The target was Gem-associated protein 6 from Percomorphaceae.

Target sequence: MQGSWSLLGPLSWTGYINKQVNVTAGTDESHQGWLVTVDPVSASLVLVDFREDGGTSMEVVMGHAVENVTVLHEADEVTLDRLRTSVLSPATCSLDPEELSRRRAGVQIWLQKNRVPVEEEGDQLRVAGVLTITAPYGPEDCCSSNQIILDRIQRLIQLQTDHS

Starting minibinder sequence: PSKKYKPGYQFFEDDEYEYEAELIRLNGKEYYLLRAIRKKDGKPVLSLLLDAEKVESIEIIEKNGFVYYFVLFKPLN

Here is the predicted structure of the unmutated complex.
Amino acid sequence: MQGSWSLLGPLSWTGYINKQVNVTAGTDESHQGWLVTVDPVSASLVLVDFREDGGTSMEVVMGHAVENVTVLHEADEVTLDRLRTSVLSPATCSLDPEELSRRRAGVQIWLQKNRVPVEEEGDQLRVAGVLTITAPYGPEDCCSSNQIILDRIQRLIQLQTDHS
Amino acid sequence: PSKKYKPGYQFFEDDEYEYEAELIRLNGKEYYLLRAIRKKDGKPVLSLLLDAEKVESIEIIEKNGFVYYFVLFKPLN
Repeated sequence: MQGSWSLLGPLSWTGYINKQVNVTAGTDESHQGWLVTVDPVSASLVLVDFREDGGTSMEVVMGHAVENVTVLHEADEVTLDRLRTSVLSPATCSLDPEELSRRRAGVQIWLQKNRVPVEEEGDQLRVAGVLTITAPYGPEDCCSSNQIILDRIQRLIQLQTDHS
Repeated sequence: PSKKYKPGYQFFEDDEYEYEAELIRLNGKEYYLLRAIRKKDGKPVLSLLLDAEKVESIEIIEKNGFVYYFVLFKPLN
């Protein structure tokens, strides 16, 4: 079952990153924590909670069941530092290399299907010679100095994510 | 829905998805792979690796049709 959160898309989700949120799903489920990332394929939320004993917990909330997300607090510098040392470190949490390869291939095929020239450059994709897409290959992973191309490619990748 | 449990592996499923947390080894290092697979086409919709050395415990939890992964990390020094 798809909730309204999944329909917002990756560009809208960035506004919730590094904020303490309340996530509602189903009739009686509410989950709170610091939103550190949203998986662009599943819309799943990675929430972090800092325990009173100094420990850290994480919840990965499946995005298809989420109905609403509300912001409670923004992170201050101390909280951001804690997130970086416990959760945002690549050594702690990363996407599966095989999944990343599948996402790269899927984006490449999708862009080619829409008549966009795409080349592989190592683990990156290069689009029309002027835009690069890096792991995890969502709209926010596009980089270009050409704003017109950037906007078009970001929207196109958003359409792929909506169709997943 | 059903749940399976063994050391280094957890499994839960409902009508639409299979959910797994599995201890695996990649390039000489151990990770927990958190994966959700859509049953209709077998496509993974979530695939995350967690450094197993930093994880105290993982549990797949279902409440009222809502499924999530709960991860407790070992204390930092």

All structures here were computed rather than measured, and every change in binding reflects how a structure prediction model judged that variant's interface.

In the starting binder, V45L together with L50N was predicted to reduce binding sharply. Both positions lay on the binder's fifth strand, where Val45 had touched the target's Ser42 and made a backbone hydrogen bond to it, and Leu50 had rested against the target's Met58 and Cys93. The model could not place the mutant on the target with confidence, so there were no new contacts to compare. A polar asparagine may have suited that nonpolar patch poorly, or leucine may have been the wrong shape at position 45, but the pair could not be separated. The starting design remained the current lead.

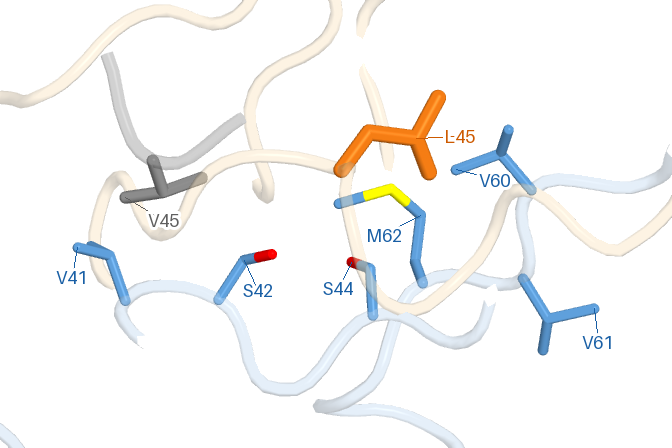
V45L near the target's Val41, Ser42 and Met62, with the mutant laid onto the earlier pose, the old side chain in gray, the new one in orange and target residues in blue. Here and below, any dashes link polar atoms that lie close in one sampled model; some don't hold up in repeat predictions, and the text doesn't count them.

Swapped into the current lead, A36Q and K63W greatly impaired predicted binding. Gln36, on the fourth strand, kept alanine's contact with the target's Met62 and added a hydrogen bond to its His64. Trp63, on the sixth, lay against the target's Glu29 as lysine had, and also hydrogen-bonded to it. Yet the binder's Val45 lost its bond to the target's Ser42, and the binder's Leu46 slipped off the target's Val60. The larger side chains may have shifted the fit, a reminder that new hydrogen bonds need not improve an interface. Neither was kept.

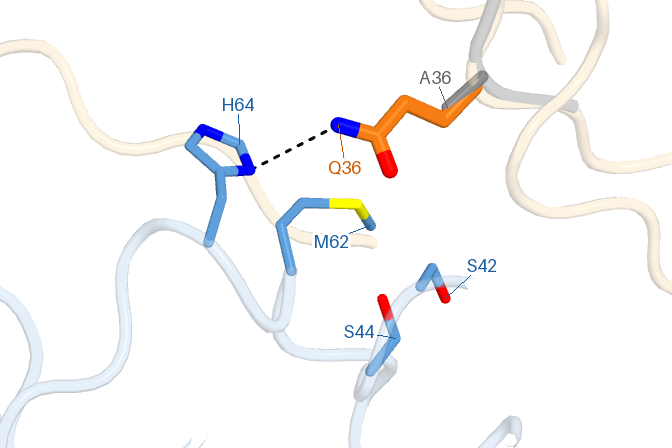
A36Q beside the target's Met62 and His64.

Swapping in L33K and K54Q left an about equally good binder, by prediction. On the fourth strand, Lys33 replaced a nonpolar contact with the target's Asp96 by a salt bridge. In a binder loop, Gln54 still touched the target's Thr92 but lacked lysine's hydrogen bond to it. A gain and a loss may have cancelled, or neither may have mattered much. The current lead was unchanged.

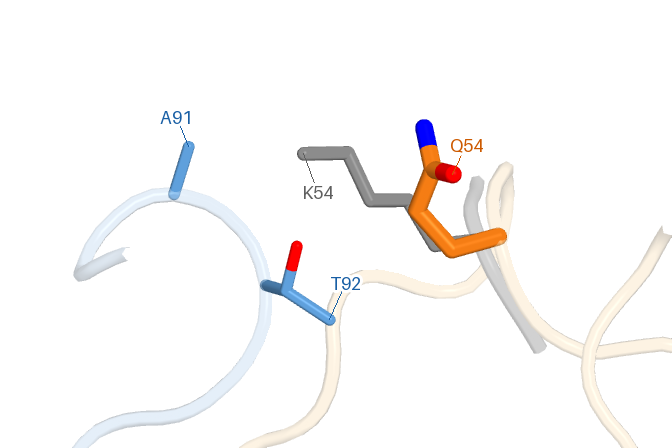
K54Q next to the target's Ala91 and Thr92.

Under L33F and L72M, the modelled interface became much weaker. Both side chains reached further: Phe33 touched the target's Pro97 as well as Asp96, and Met72, on the seventh strand, touched the target's Ser57 as well as Arg51. However, the binder's Leu49 lost its backbone hydrogen bond with the target's Ser94, and its Leu50 left the target's Cys93. One reading is that the added contacts came at the cost of the fifth strand's pairing with the target, though neither substitution could be blamed alone. Both were dropped.

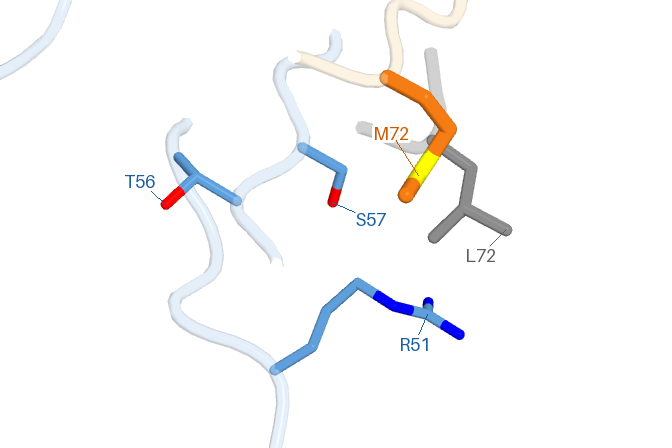
L72M among the target's Arg51, Thr56 and Ser57.

The predicted outcome of L33R with V45I was a gain in binding. The local contacts did little to explain it: Arg33 only grazed the target's Asp96, and Ile45 stayed against the target's Ser42 without the earlier backbone hydrogen bond. The additions came elsewhere, as the binder's Tyr19 hydrogen-bonded to the target's His64 and the binder's Val67 paired its backbone with the target's Met62. This suggested a subtle resettling of the binder, for which the two substitutions shared the credit. The mutant became the current lead.

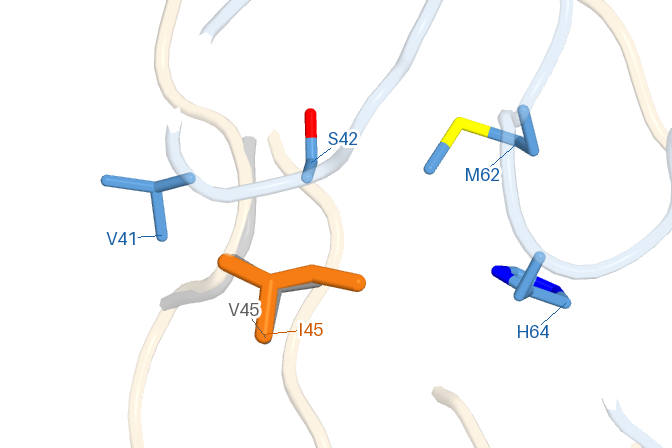
V45I with the target's Val41, Ser42, Met62 and His64.

The predicted binding outcome for F73M, with the current lead as the point of comparison, was a loss. Phe73, on the seventh strand, had spread across the target's Thr56, Ser57, Met58 and Val87. Methionine kept only the contact and backbone hydrogen bond with Thr56, and farther off the binder's Tyr19 let go of the target's His64. Although both side chains are hydrophobic, a flexible chain probably could not stand in for a flat, rigid ring here. Phe73 was retained.

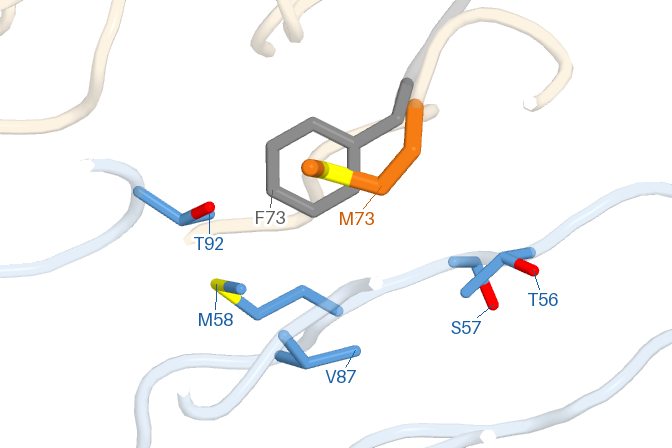
F73M near the target's Thr56, Ser57, Met58 and Val87.

In this binder, F66H was predicted to boost binding. Phe66, also on the seventh strand, had sat among the target's Ala25, Glu29, His31, Val61 and Ala65. Histidine held most of that site, gave up Val61, reached Gly26 and formed a hydrogen bond to His31. Nearby, the binder's Lys63 gained a salt bridge with the target's Glu29, while the binder's Asn64 hydrogen-bonded to Glu29 and to the backbone of the target's Thr27. The binder's Val67 lost its backbone pairing, but the mutant still came out ahead. A smaller ring able to hydrogen-bond seemed better suited to this partly polar site, and His66 joined the current lead.

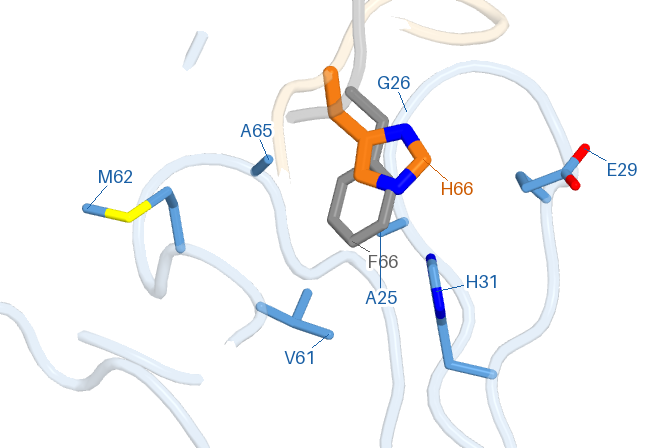
F66H surrounded by the target's Ala25, Gly26, Glu29, His31 and Ala65.

Introduced into the current lead, K63Y impaired computed binding to the target. Tyrosine still lay against the target's Glu29, but without a positive charge it could not keep the salt bridge, and the binder's Asn64 also lost its hydrogen bond to that glutamate. The small polar network around Glu29 thus appeared to matter. The earlier loss with tryptophan here was consistent with an aromatic being unwelcome, although that mutant carried another substitution. Lys63 stayed.

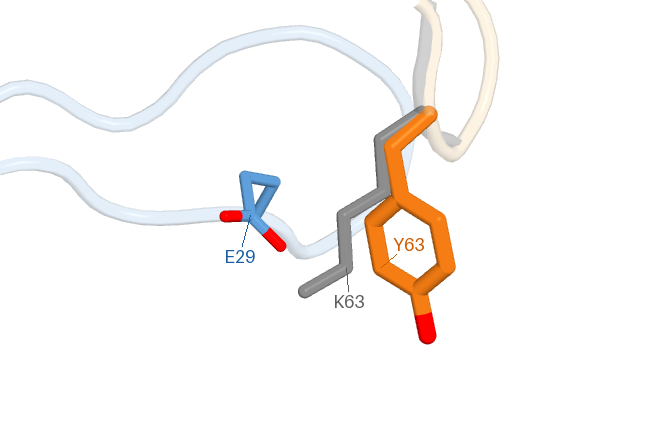
K63Y facing the target's Glu29.

Swapping in L46F left predicted binding about as strong as before. Leu46, on the fifth strand, had touched the target's Asp39 and Met62, and the larger ring added Ser44 and Val60. Meanwhile the binder's Ser47 lost its backbone hydrogen bond with the target's Asp96, and the binder's Leu48 left the target's Leu95. There seemed to be room for a ring, perhaps at some cost to its neighbours, and the substitution was not carried forward.

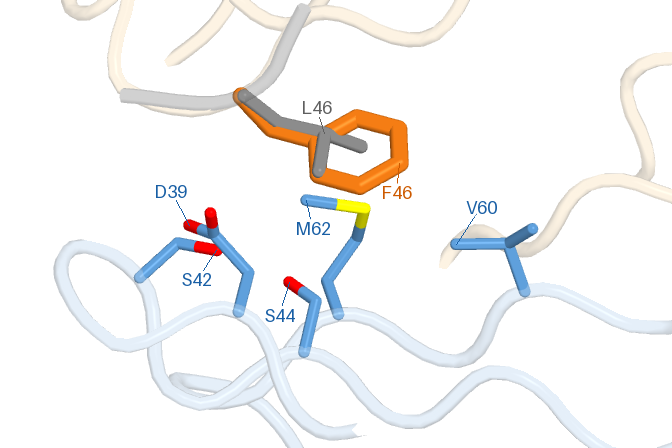
L46F against the target's Asp39, Ser44, Val60 and Met62.

Under E20K and S47M, the modelled interface became neither stronger nor weaker. Position 20, on the third strand, had no stable contact with the target with either charge. Ser47, on the fifth, had hydrogen-bonded to the target's Asp96 and touched its Glu99, whereas methionine kept only the Glu99 contact. The binder's Arg33 now formed a salt bridge with Asp96, which may have compensated. The current lead stood.

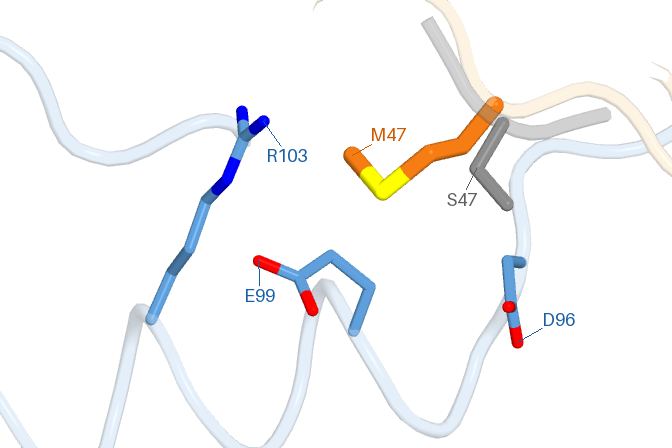
S47M near the target's Asp96, Glu99 and Arg103.

The computed outcome of L48M with F70R was no real change in binding. Met48, on the fifth strand, stayed against the target's Val60 and traded its Leu95 for Val46, one hydrophobic neighbour for another. On the seventh strand, Phe70 had covered the target's Ser57 and Glu59, while arginine left Ser57 and formed a salt bridge with Glu59. That polar surface apparently accepted either a ring or a complementary charge. Neither substitution was adopted.

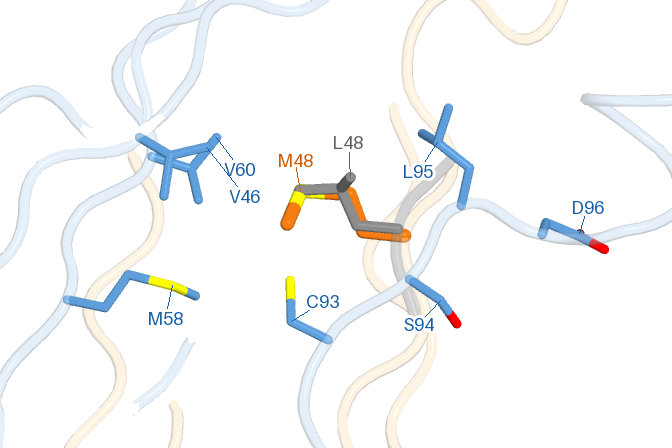
L48M among the target's Val46, Val60 and Leu95.

Against the current lead, the predicted result for P44V and Y69F was a wash. Position 44, on the fifth strand, only skimmed the target's Glu99, whether as proline or valine. Phe69, on the seventh, preserved tyrosine's contact and backbone hydrogen bond with the target's Val60, suggesting that the hydroxyl contributed little. The current lead was kept.

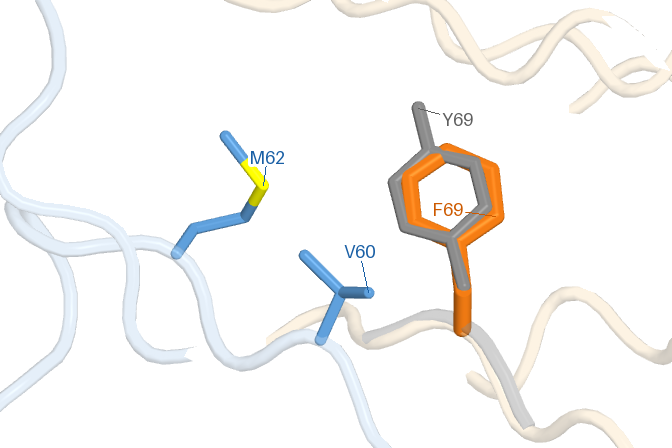
Y69F beside the target's Val60 and Met62.

In this binder, K54R combined with Y69F did not appreciably alter predicted binding. Phe69 again reproduced tyrosine's interactions with the target's Val60. Arg54 touched the target's Thr92 but lost the hydrogen bond, just as glutamine had. Since both mutants held their ground, that bond was probably dispensable. Neither substitution was carried forward.

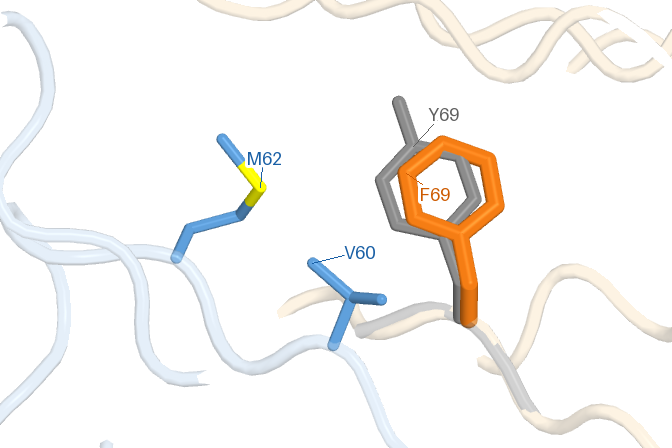
Y69F with the target's Val60 and Met62, in the mutant that also carried K54R.

Swapped into the current lead, E16D and L48M made no real difference to modelled binding. Position 16 lay in a binder loop and made no lasting contact with the target before or after. Met48 repeated its exchange of the target's Leu95 for Val46 while holding Val60, supporting the idea that either hydrophobic side chain could serve there. The current lead did not change.

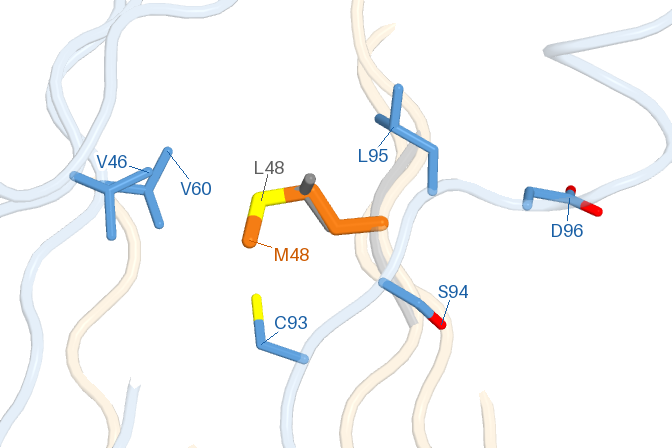
L48M near the target's Val46, Val60 and Leu95, in the mutant that also carried E16D.

Swapping in D15K gave a binder predicted to be about as good as the current lead. Neither aspartate nor lysine at this loop position made a steady contact with the target, so the reversed charge presumably had no partner to attract or repel. Asp15 was retained.

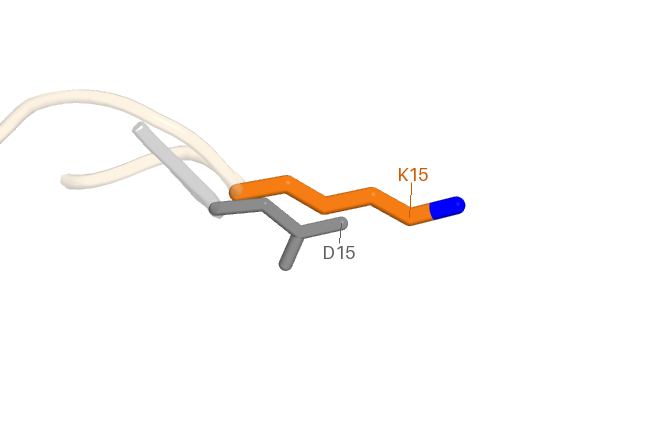
D15K, with no target residue close enough to be drawn.

Under L50A and F73Y, the predicted interface stayed about as strong. Ala50 no longer reached the target's Cys93, and the binder's Asp51 and Lys54 lost their hydrogen bonds to the target's Thr92. Tyr73 kept its contact and backbone bond with the target's Thr56 but left Ser57, Met58 and Thr92. The contacts did not explain why so much loss was tolerated. Methionine at position 73 had shed similar contacts and fared worse, so the ring itself may have mattered more than any particular neighbour. Leucine's bulk at position 50 also seemed inessential in this background. The pair was not adopted.

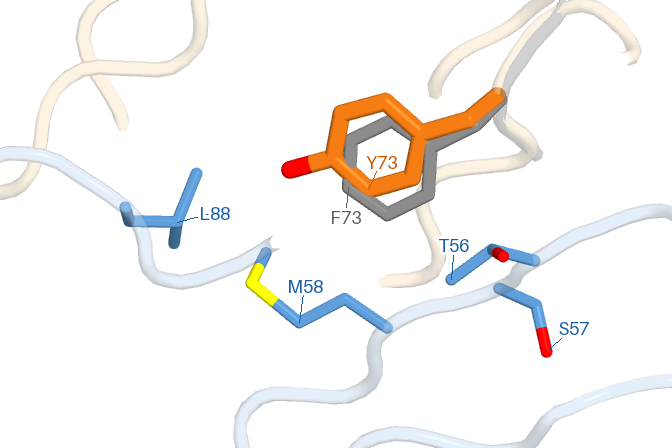
F73Y near the target's Thr56, Ser57, Met58 and Leu88, with the old binder laid onto the new pose.

The predicted outcome of A36L with V71A was essentially unchanged binding. Leu36 kept the contact with the target's Met62 and extended to its His64, so a larger side chain was tolerable there. Ala71, on the seventh strand, preserved the backbone hydrogen bond with the target's Met58 and now also rested against that residue. Such a bond uses main-chain atoms, which may be why trimming the side chain cost little. The current lead stayed in place.

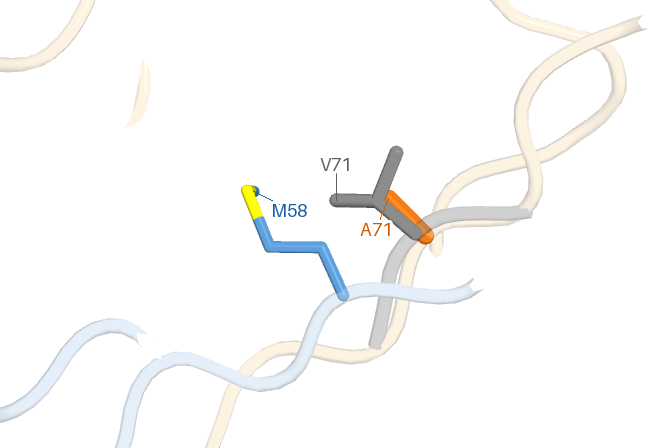
V71A next to the target's Met58.

The best design overall carried L33R, V45I and F66H. It had a confidently modelled interface and was predicted to bind far better than the starting design.

Final sequence: PSKKYKPGYQFFEDDEYEYEAELIRLNGKEYYRLRAIRKKDGKPILSLLLDAEKVESIEIIEKNGHVYYFVLFKPLN

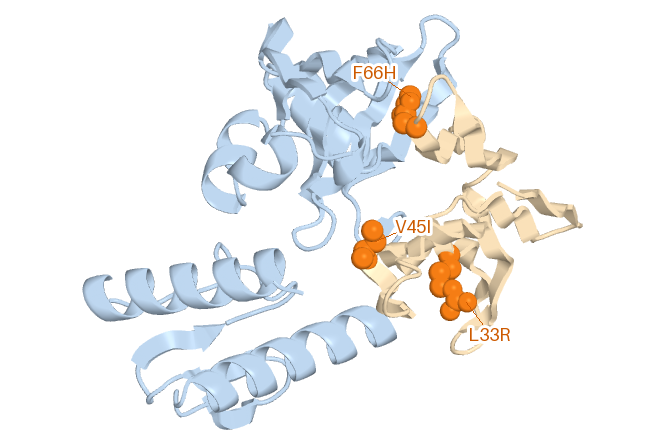
The whole final complex, with the target in pale blue, the binder in pale orange and the side chains that differ from the start as orange spheres.

Taken together, the predictions favored a binder that paired two strands with the target's backbone. Binder residues 69, 71 and 73 met the target's Val60, Met58 and Thr56, while binder residues 47, 49 and 51 met its Asp96, Ser94 and Thr92, although the bonds at 47 and 51 could each be lost without clear cost. Along these strands, hydrophobic side chains suited positions 46 and 48, and an aromatic ring suited 69 and 73. The clearest preference was polar: histidine at 66 against the target's His31, with Lys63 and Asn64 engaging its Glu29. Arg33 and Ile45 were favored as a pair, whereas binder positions 15, 16, 20, 44, 54 and 70 tolerated the substitutions tried.

The predictions argued against methionine at 73 and against replacing Lys63 with an aromatic, and also against the pairs V45L with L50N, A36Q with K63W, and L33F with L72M. Extra side-chain contacts did not by themselves improve predicted binding, so each was best weighed against what it disturbed in the strand pairing and the network around the target's Glu29.